Target, the hydrogenase 2-specific chaperone of Enterobacteriaceae: MPDVINGLMQDPTPQLEAAFQAIADREMRELPFYRPQIPVRACGFQRFEQQWVGSMLTPWMLSLLVLPGPGETWQRRVVGEKLALRLPCGDVLFSVGEIDGCGQYLAASLMSPVDKHLTAEQMLDLAENSVRMALSLPVADASEPANPGRRALFRLPQRS

Starting design, a 72-residue minibinder: LRTLLILLFLIGLKAIEKGDKEKYKEVKKEFDEALEEFEEEVKKEDPESFYQLQFFKMMSRFLSSQAKQYFN

The predicted pose of the binder on its target:
Amino acid sequence: MPDVINGLMQDPTPQLEAAFQAIADREMRELPFYRPQIPVRACGFQRFEQQWVGSMLTPWMLSLLVLPGPGETWQRRVVGEKLALRLPCGDVLFSVGEIDGCGQYLAASLMSPVDKHLTAEQMLDLAENSVRMALSLPVADASEPANPGRRALFRLPQRS
Amino acid sequence: LRTLLILLFLIGLKAIEKGDKEKYKEVKKEFDEALEEFEEEVKKEDPESFYQLQFFKMMSRFLSSQAKQYFN
Repeated sequence: MPDVINGLMQDPTPQLEAAFQAIADREMRELPFYRPQIPVRACGFQRFEQQWVGSMLTPWMLSLLVLPGPGETWQRRVVGEKLALRLPCGDVLFSVGEIDGCGQYLAASLMSPVDKHLTAEQMLDLAENSVRMALSLPVADASEPANPGRRALFRLPQRS
Repeated sequence: LRTLLILLFLIGLKAIEKGDKEKYKEVKKEFDEALEEFEEEVKKEDPESFYQLQFFKMMSRFLSSQAKQYFN
């Protein structure tokens, strides 16, 4: 078992969609909370402070995901381990996940299971806007200058 | 209540995109009222609900930020 996870050089969207689609097809589609109208879609993946940040929408959940970016090396962690990361929006609790084809990632559950009253279009809008929200600075007063020295940079513990 | 908060969030963002300031004000008021009700429920529930509350609080702040940027 490798001790380190190397960063992904390109947008992880294709790999994530393929991996989660395989899980949907093999493991999840027979569960009562599975919503087949909701697509497997990786949304808004972009580089943020050397990592990949985006959201993952599936027929059973919406999560914010963080994956290692170009040139990054993560220490392998126990799946299910909790990590609090400081994002621009504030501190967010993540869990370590692992999936064939994408390695390890951090996931913050935004919705599990997917709300049965929301349409696919609404869920896709939420998935995209959740990324924008997660990477936005908190707003107490938009006329007040941001305090850059007070905003924590996105950090993983092994990068100290 | 969670569904309502999510729907109001998306409606609020659409109102901002359309420049409909009066619709935004109405939706934001409804969102914040629903958020207050949800917060009272979370005080009676487990820690998992605490993280959901933080998520909806982030939504409230994000709506305000987007409105200020767009309408100013």

The site combines hydrophobic target residues, including Leu110, Met111, Leu118, Leu126 and Met133, with polar ones such as Asp115, Asn129 and Arg132. The binder's first helix lies against Leu118, Leu126 and Asn129, while its third covers Met133. All structures and binding effects described here are computer predictions, not measurements.

Mutations are always in the binder. Each mutant is made from, and compared with, the best design so far, called the reference.

## Thr3 and Leu13

Changing threonine 3 to histidine and leucine 13 to histidine gives a mutant that ranks far worse. In the reference, these first-helix residues hydrogen-bond to target Asp115 and rest against Asn129, respectively. The mutant cannot be placed reliably on the target, and either imidazole ring could be responsible.

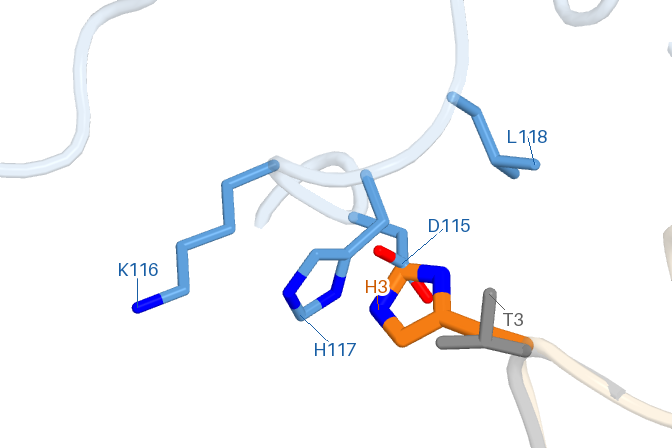
Threonine 3 (gray) to histidine (orange), overlaid on the earlier pose, with target Asp115, His117 and Leu118 in blue. In every panel, a dashed line is a polar contact in that particular model; the discussion ignores those that don't recur across predictions.

## Phe55 and Phe62

With phenylalanine 55 to histidine and phenylalanine 62 to glutamine, computed binding goes down sharply. Both third-helix rings originally touch target Met133, with Phe55 also reaching Leu110 and Phe62 reaching Arg132. No dependable complex emerges, plausibly because polar side chains cover this greasy patch poorly.

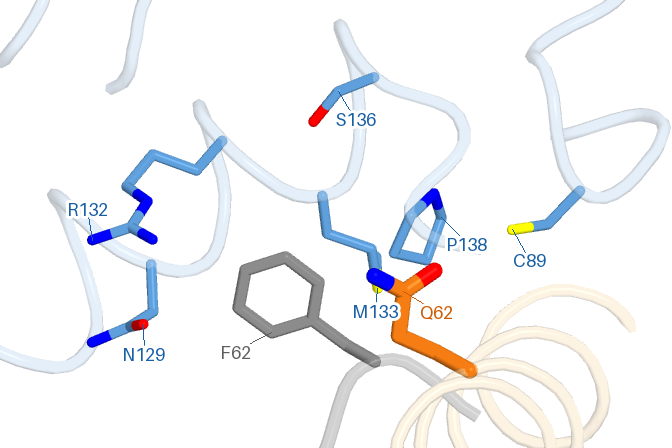
Phenylalanine 62 to glutamine, with target Arg132 and Met133.

## Met59

The mutation of methionine 59 to leucine ranks worse. Either side chain reaches target Met133 from the third helix, so the contacts do not explain the loss.

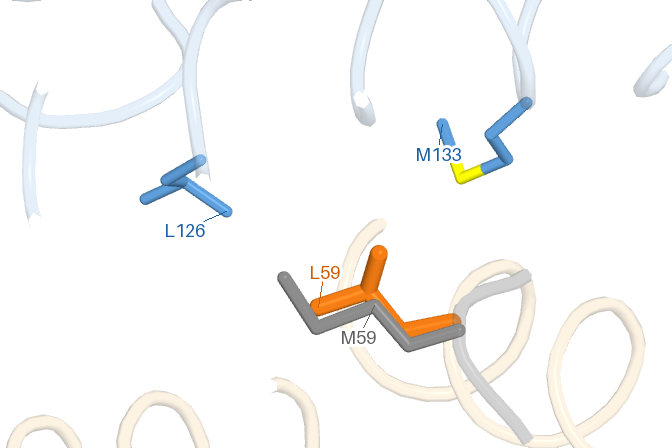
Methionine 59 to leucine, with target Leu126 and Met133.

## Leu13 and Lys68

A mutant combining leucine 13 to phenylalanine and lysine 68 to glutamate is predicted to bind far worse. Its position on the target is uncertain. In the reference, Leu13 meets target Asn129, whereas Lys68, late in the third helix, has no lasting partner. The bulky ring at 13 is therefore the likelier cause.

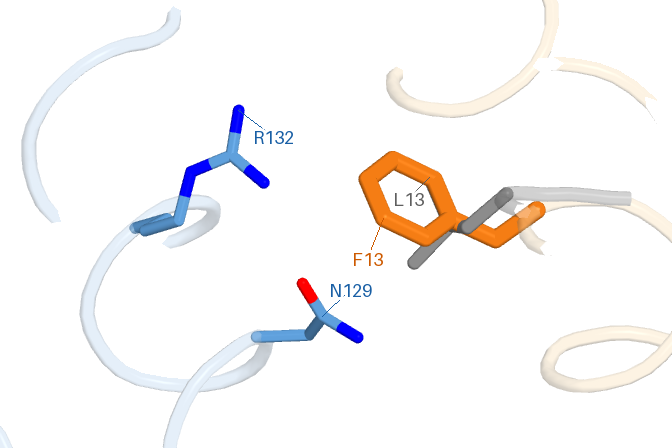
Leucine 13 to phenylalanine, with target Asn129 and Arg132.

## Phe62 and Lys68

Pairing phenylalanine 62 to tyrosine with lysine 68 to glutamate leaves computed binding about level. Tyr62 keeps the ring's contacts with target Arg132 and Met133, Glu68 grazes target Val139, and binder Gln66 loses its hydrogen bond to Arg132. Tolerance of glutamate here adds to the suspicion of Phe13 in the previous mutant.

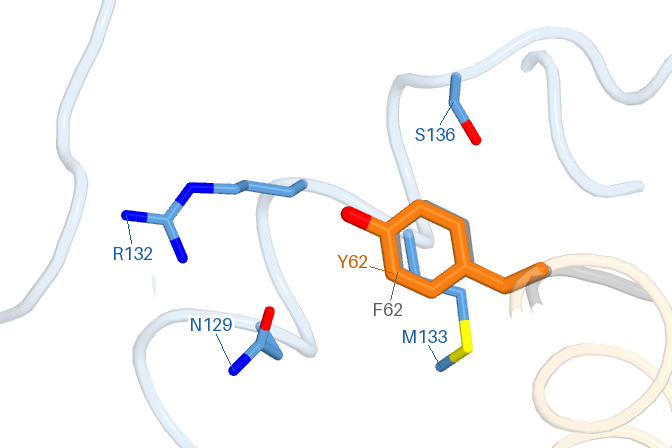
Phenylalanine 62 to tyrosine, with target Arg132 and Met133.

## Lys68

Changing lysine 68 to arginine makes little difference to the ranking. Arginine settles against target Val139, but a flexible, charged side chain may gain little from a small hydrophobic partner. The starting design remains the reference.

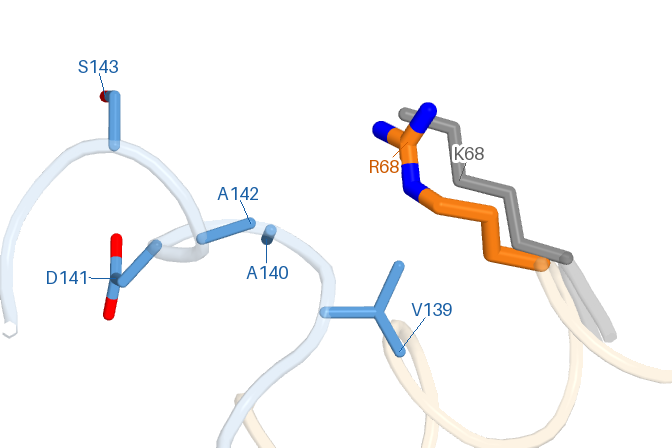
Lysine 68 to arginine, with target Val139 through Ser143.

## Tyr51

Mutating tyrosine 51 to aspartate raises computed binding, and this mutant becomes the reference. The tyrosine, in the third helix, leans on target Leu93, while aspartate has no persistent partner. That contact appears dispensable, although its removal does not account for the gain.

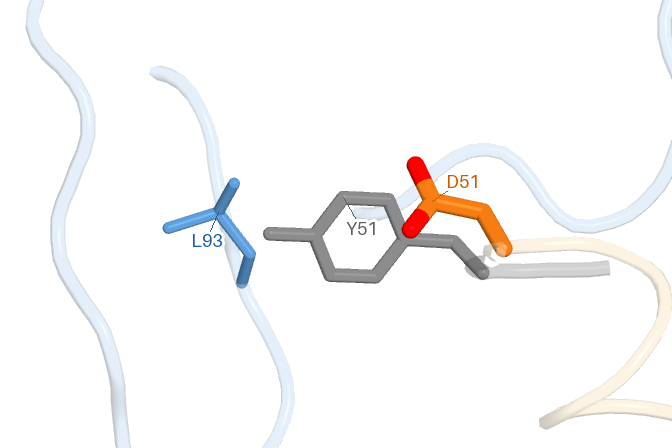
Tyrosine 51 to aspartate, with target Leu93.

## Phe62 and Gln66

Together, phenylalanine 62 to tyrosine and glutamine 66 to leucine rank about the same as the reference. The ring stays on target Arg132 and Met133, exchanging Ser136 for Leu137. Leucine cannot make glutamine's hydrogen bond to Arg132, which again disappears without evident net cost.

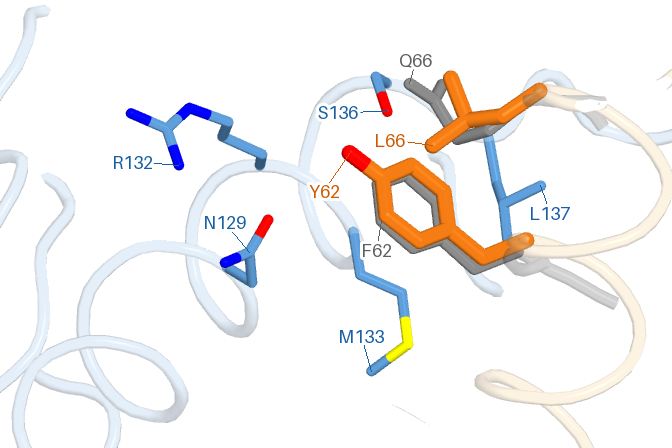
Phenylalanine 62 to tyrosine and glutamine 66 to leucine, with target Arg132, Met133 and Leu137.

## Leu10 and Ser65

Computed binding goes down with leucine 10 to glycine and serine 65 to glutamine. Leu10 lies against Gln122, Asp125 and Leu126 on a target helix. Glycine gives up that fit and may also loosen the binder's first helix. These losses seem to outweigh the new packing of Gln65 against target Leu137 and Pro138, and of binder Phe62 against Leu137.

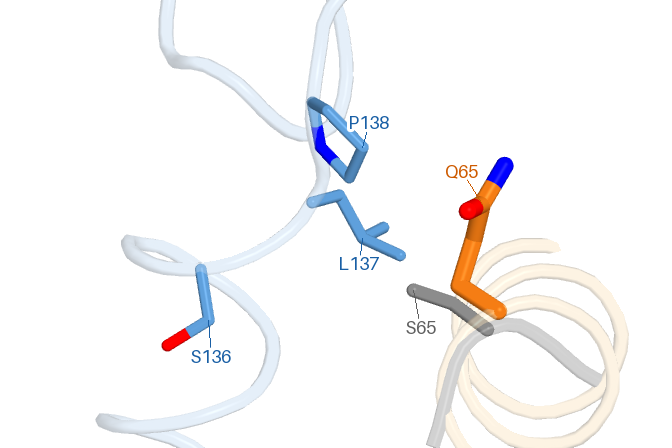
Serine 65 to glutamine, with target Leu137 and Pro138.

## Leu10 and Arg61

The mutant carrying leucine 10 to asparagine and arginine 61 to methionine is predicted to bind worse. Asn10 hydrogen-bonds to target Asn129 and the Gln122 backbone but leaves Leu126. Met61 trades arginine's hydrogen bond with the target Cys89 backbone for contact with Pro138, and binder Glu17 gains a salt bridge to Arg132. The new polar bonds may not repay the cost of shedding water, though neither mutation is tested alone.

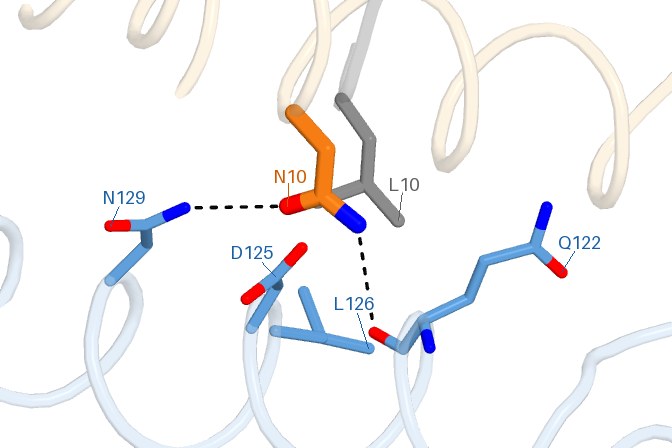
Leucine 10 to asparagine, with target Gln122, Asp125, Leu126 and Asn129.

## Leu10 and Met59

Combining leucine 10 to tyrosine with methionine 59 to tryptophan ranks far worse. No trustworthy bound arrangement is found. Both original residues already touch the target, at Leu126 and Met133 respectively, so larger rings may simply lack room.

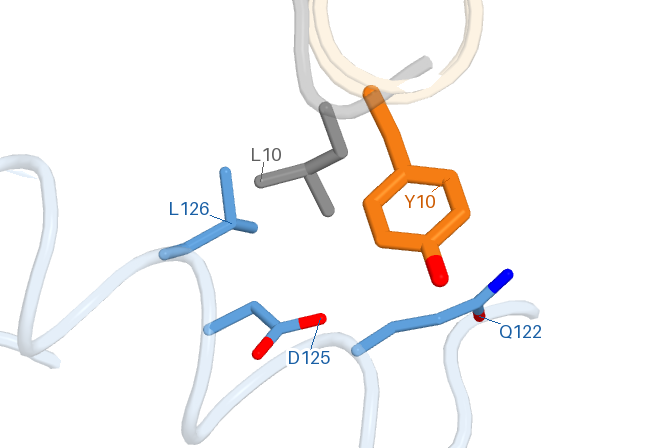
Leucine 10 to tyrosine, with target Gln122, Asp125 and Leu126.

## Met58 and Phe62

With methionine 58 to tyrosine and phenylalanine 62 to tryptophan, the design is predicted to bind worse. Tyr58 retains target Cys89 but loses Met133. Trp62 stays on Arg132 and Met133 and hydrogen-bonds to Ser136, while binder Gln66 releases Arg132. The added bulk may disturb how the third helix sits.

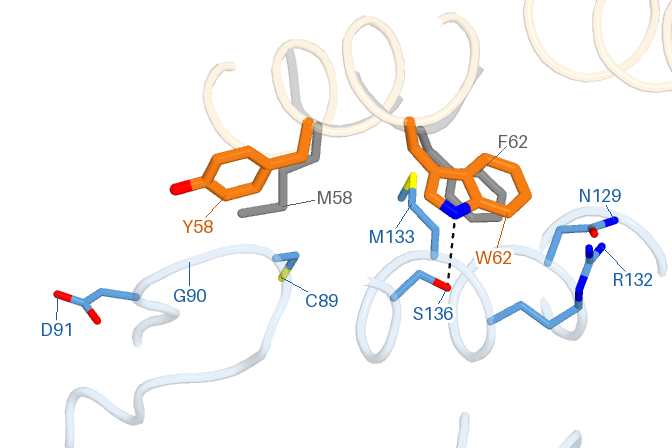
Methionine 58 to tyrosine and phenylalanine 62 to tryptophan, with target Cys89, Arg132, Met133 and Ser136.

## Ser65 and Lys68

Changing serine 65 to threonine and lysine 68 to tyrosine ranks better, and both mutations are carried forward. Serine only brushes target Leu137, whereas threonine touches Val139 and hydrogen-bonds to its backbone. Tyr68 also rests on Val139. The pair seems to suit this loop by offering a hydroxyl to its backbone and nonpolar surface to the valine.

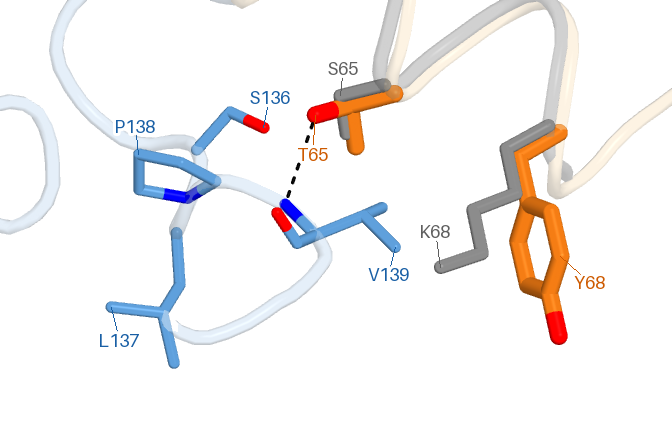
Serine 65 to threonine and lysine 68 to tyrosine, with target Leu137, Pro138 and Val139.

## Phe62

On mutation of phenylalanine 62 to leucine, computed binding falls steeply. Leucine still reaches target Arg132 and Met133, but no longer Ser136. Since tyrosine is tolerated, a flat ring against the arginine and methionine probably supplies something that hydrophobicity alone does not.

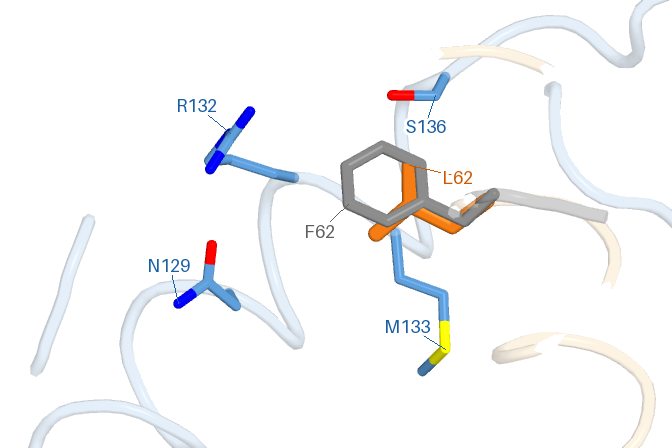
Phenylalanine 62 to leucine, with target Arg132, Met133 and Ser136.

## Ile16 and Met59

A mutant with isoleucine 16 to valine and methionine 59 to leucine is predicted to bind better and becomes the reference. Position 16, in the first helix, has no regular target partner before or after, and Leu59 remains on Met133. Elsewhere, binder Glu17 gains a salt bridge to Arg132 and Thr3 reaches Leu118, while Leu10 leaves Leu126 and Met58 leaves Cys89. Because Leu59 alone ranks worse in the starting design, the gain may depend on Val16 or on the mutations adopted since.

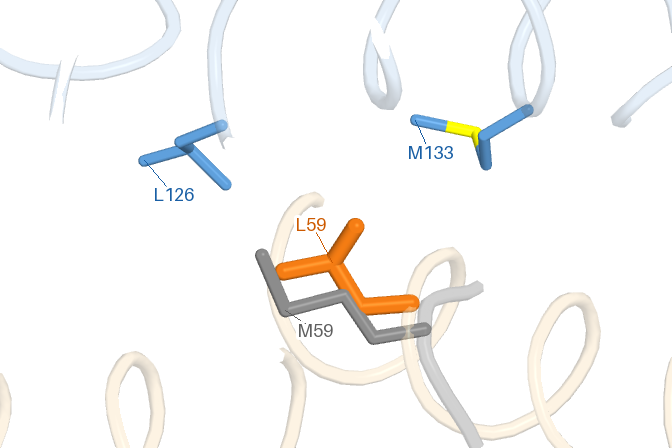
Methionine 59 to leucine, with target Leu126 and Met133.

## Gln52 and Ser64

With glutamine 52 to methionine and serine 64 to aspartate, computed binding goes up, and both are kept. Glutamine only skims target Leu110, Met111 and Ser112, whereas methionine nestles against Met111. Asp64 lightly touches Val139, and binder Phe55 adds target Ser130. Hydrophobic pairing of the methionines is a plausible explanation, but Asp64 may contribute.

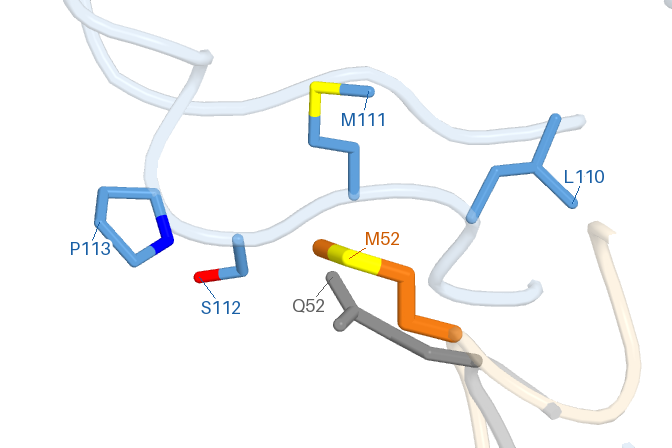
Glutamine 52 to methionine, with target Leu110, Met111 and Ser112.

## Thr3

The mutation of threonine 3 to asparagine ranks worse. Threonine hydrogen-bonds to target Asp115 and touches His117. Asparagine lies against Asp115 and Leu118 without that bond, suggesting that the short hydroxyl side chain is better placed for the carboxylate.

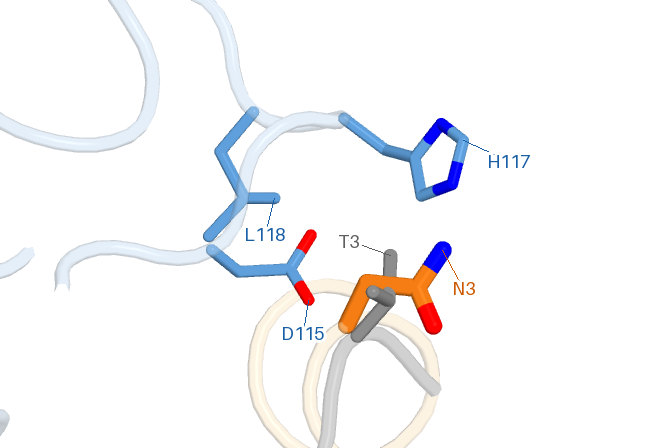
Threonine 3 to asparagine, with target Asp115, His117 and Leu118.

## Phe50

Computed binding is essentially unchanged by mutating phenylalanine 50 to glutamate, which is not adopted. Neither residue consistently meets the target, which may explain why this third-helix position accepts such different chemistry.

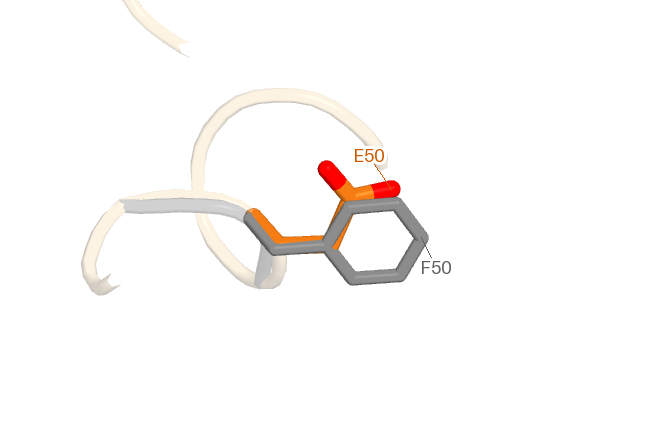
Phenylalanine 50 to glutamate, with no target residue near enough to draw.

## Ile6 and Val27

Changing isoleucine 6 to valine and valine 27 to leucine gives a mutant predicted to bind better, and both are retained. Val6 keeps target Leu118 and Leu126 but gives up Met111. Binder Leu7 gains Gln122, while Thr3 loses its packing against Asp115 but keeps the hydrogen bond. Position 27, in the second helix, stays out of the interface. The first helix may settle differently, but the contacts offer no clear cause.

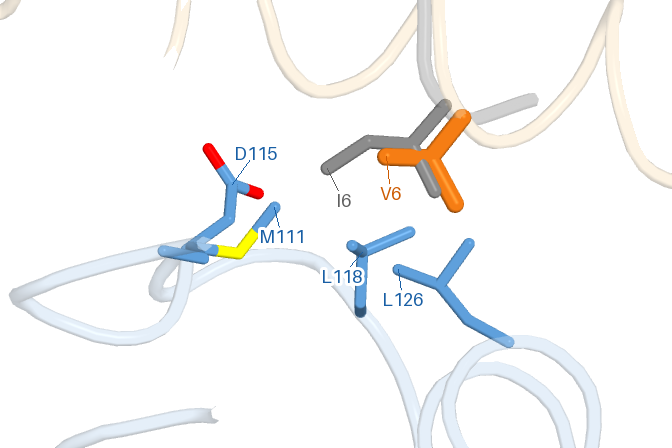
Isoleucine 6 to valine, with target Met111, Leu118 and Leu126.

## What the target asks of a binder

This last mutant is the best overall and ranks far better than the starting design: LRTLLVLLFLIGLKAVEKGDKEKYKELKKEFDEALEEFEEEVKKEDPESFDMLQFFKMLSRFLDTQAYQYFN

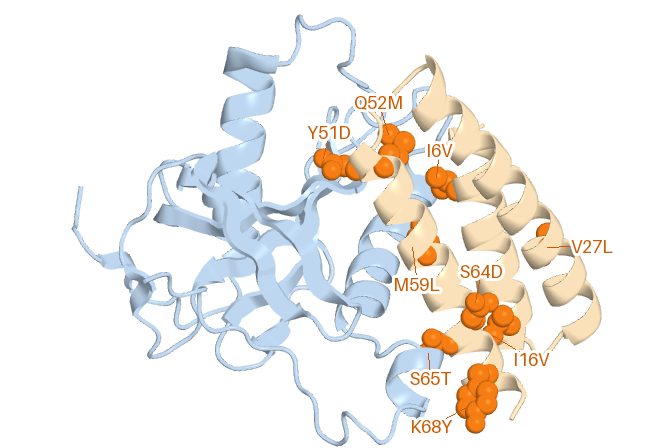
The final complex, with the target pale blue, the binder pale orange and side chains that differ from the start as orange spheres.

The predictions favor a hydrophobic face spread over two helices. On the first, Val6, Leu7 and Phe9 cover target Leu118 and Leu126, while leucines at 10 and 13 follow the target helix from Gln122 to Asn129. On the third, Phe55, Met58, Leu59 and Phe62 surround target Met133, and Met52 meets Met111. Position 62 does best with a ring the size of phenylalanine or tyrosine.

At the edges, the favored design offers the Thr3 hydroxyl to target Asp115, and Thr65 and Tyr68 to the Val139 loop. Binder Glu17 and Gln66 engage target Arg132, although the glutamine's bond appears optional. Aspartate is preferred to tyrosine at 51 even without a target partner.

The predictions argue against leucine at 62 and asparagine at 3. Less certainly, because the evidence comes from paired mutations, they also disfavor rings at 10, 13, 58 and 59, glycine or asparagine at 10, and histidine at 55 together with glutamine at 62. Extra hydrogen bonds do not appear to make up for a poorer hydrophobic fit.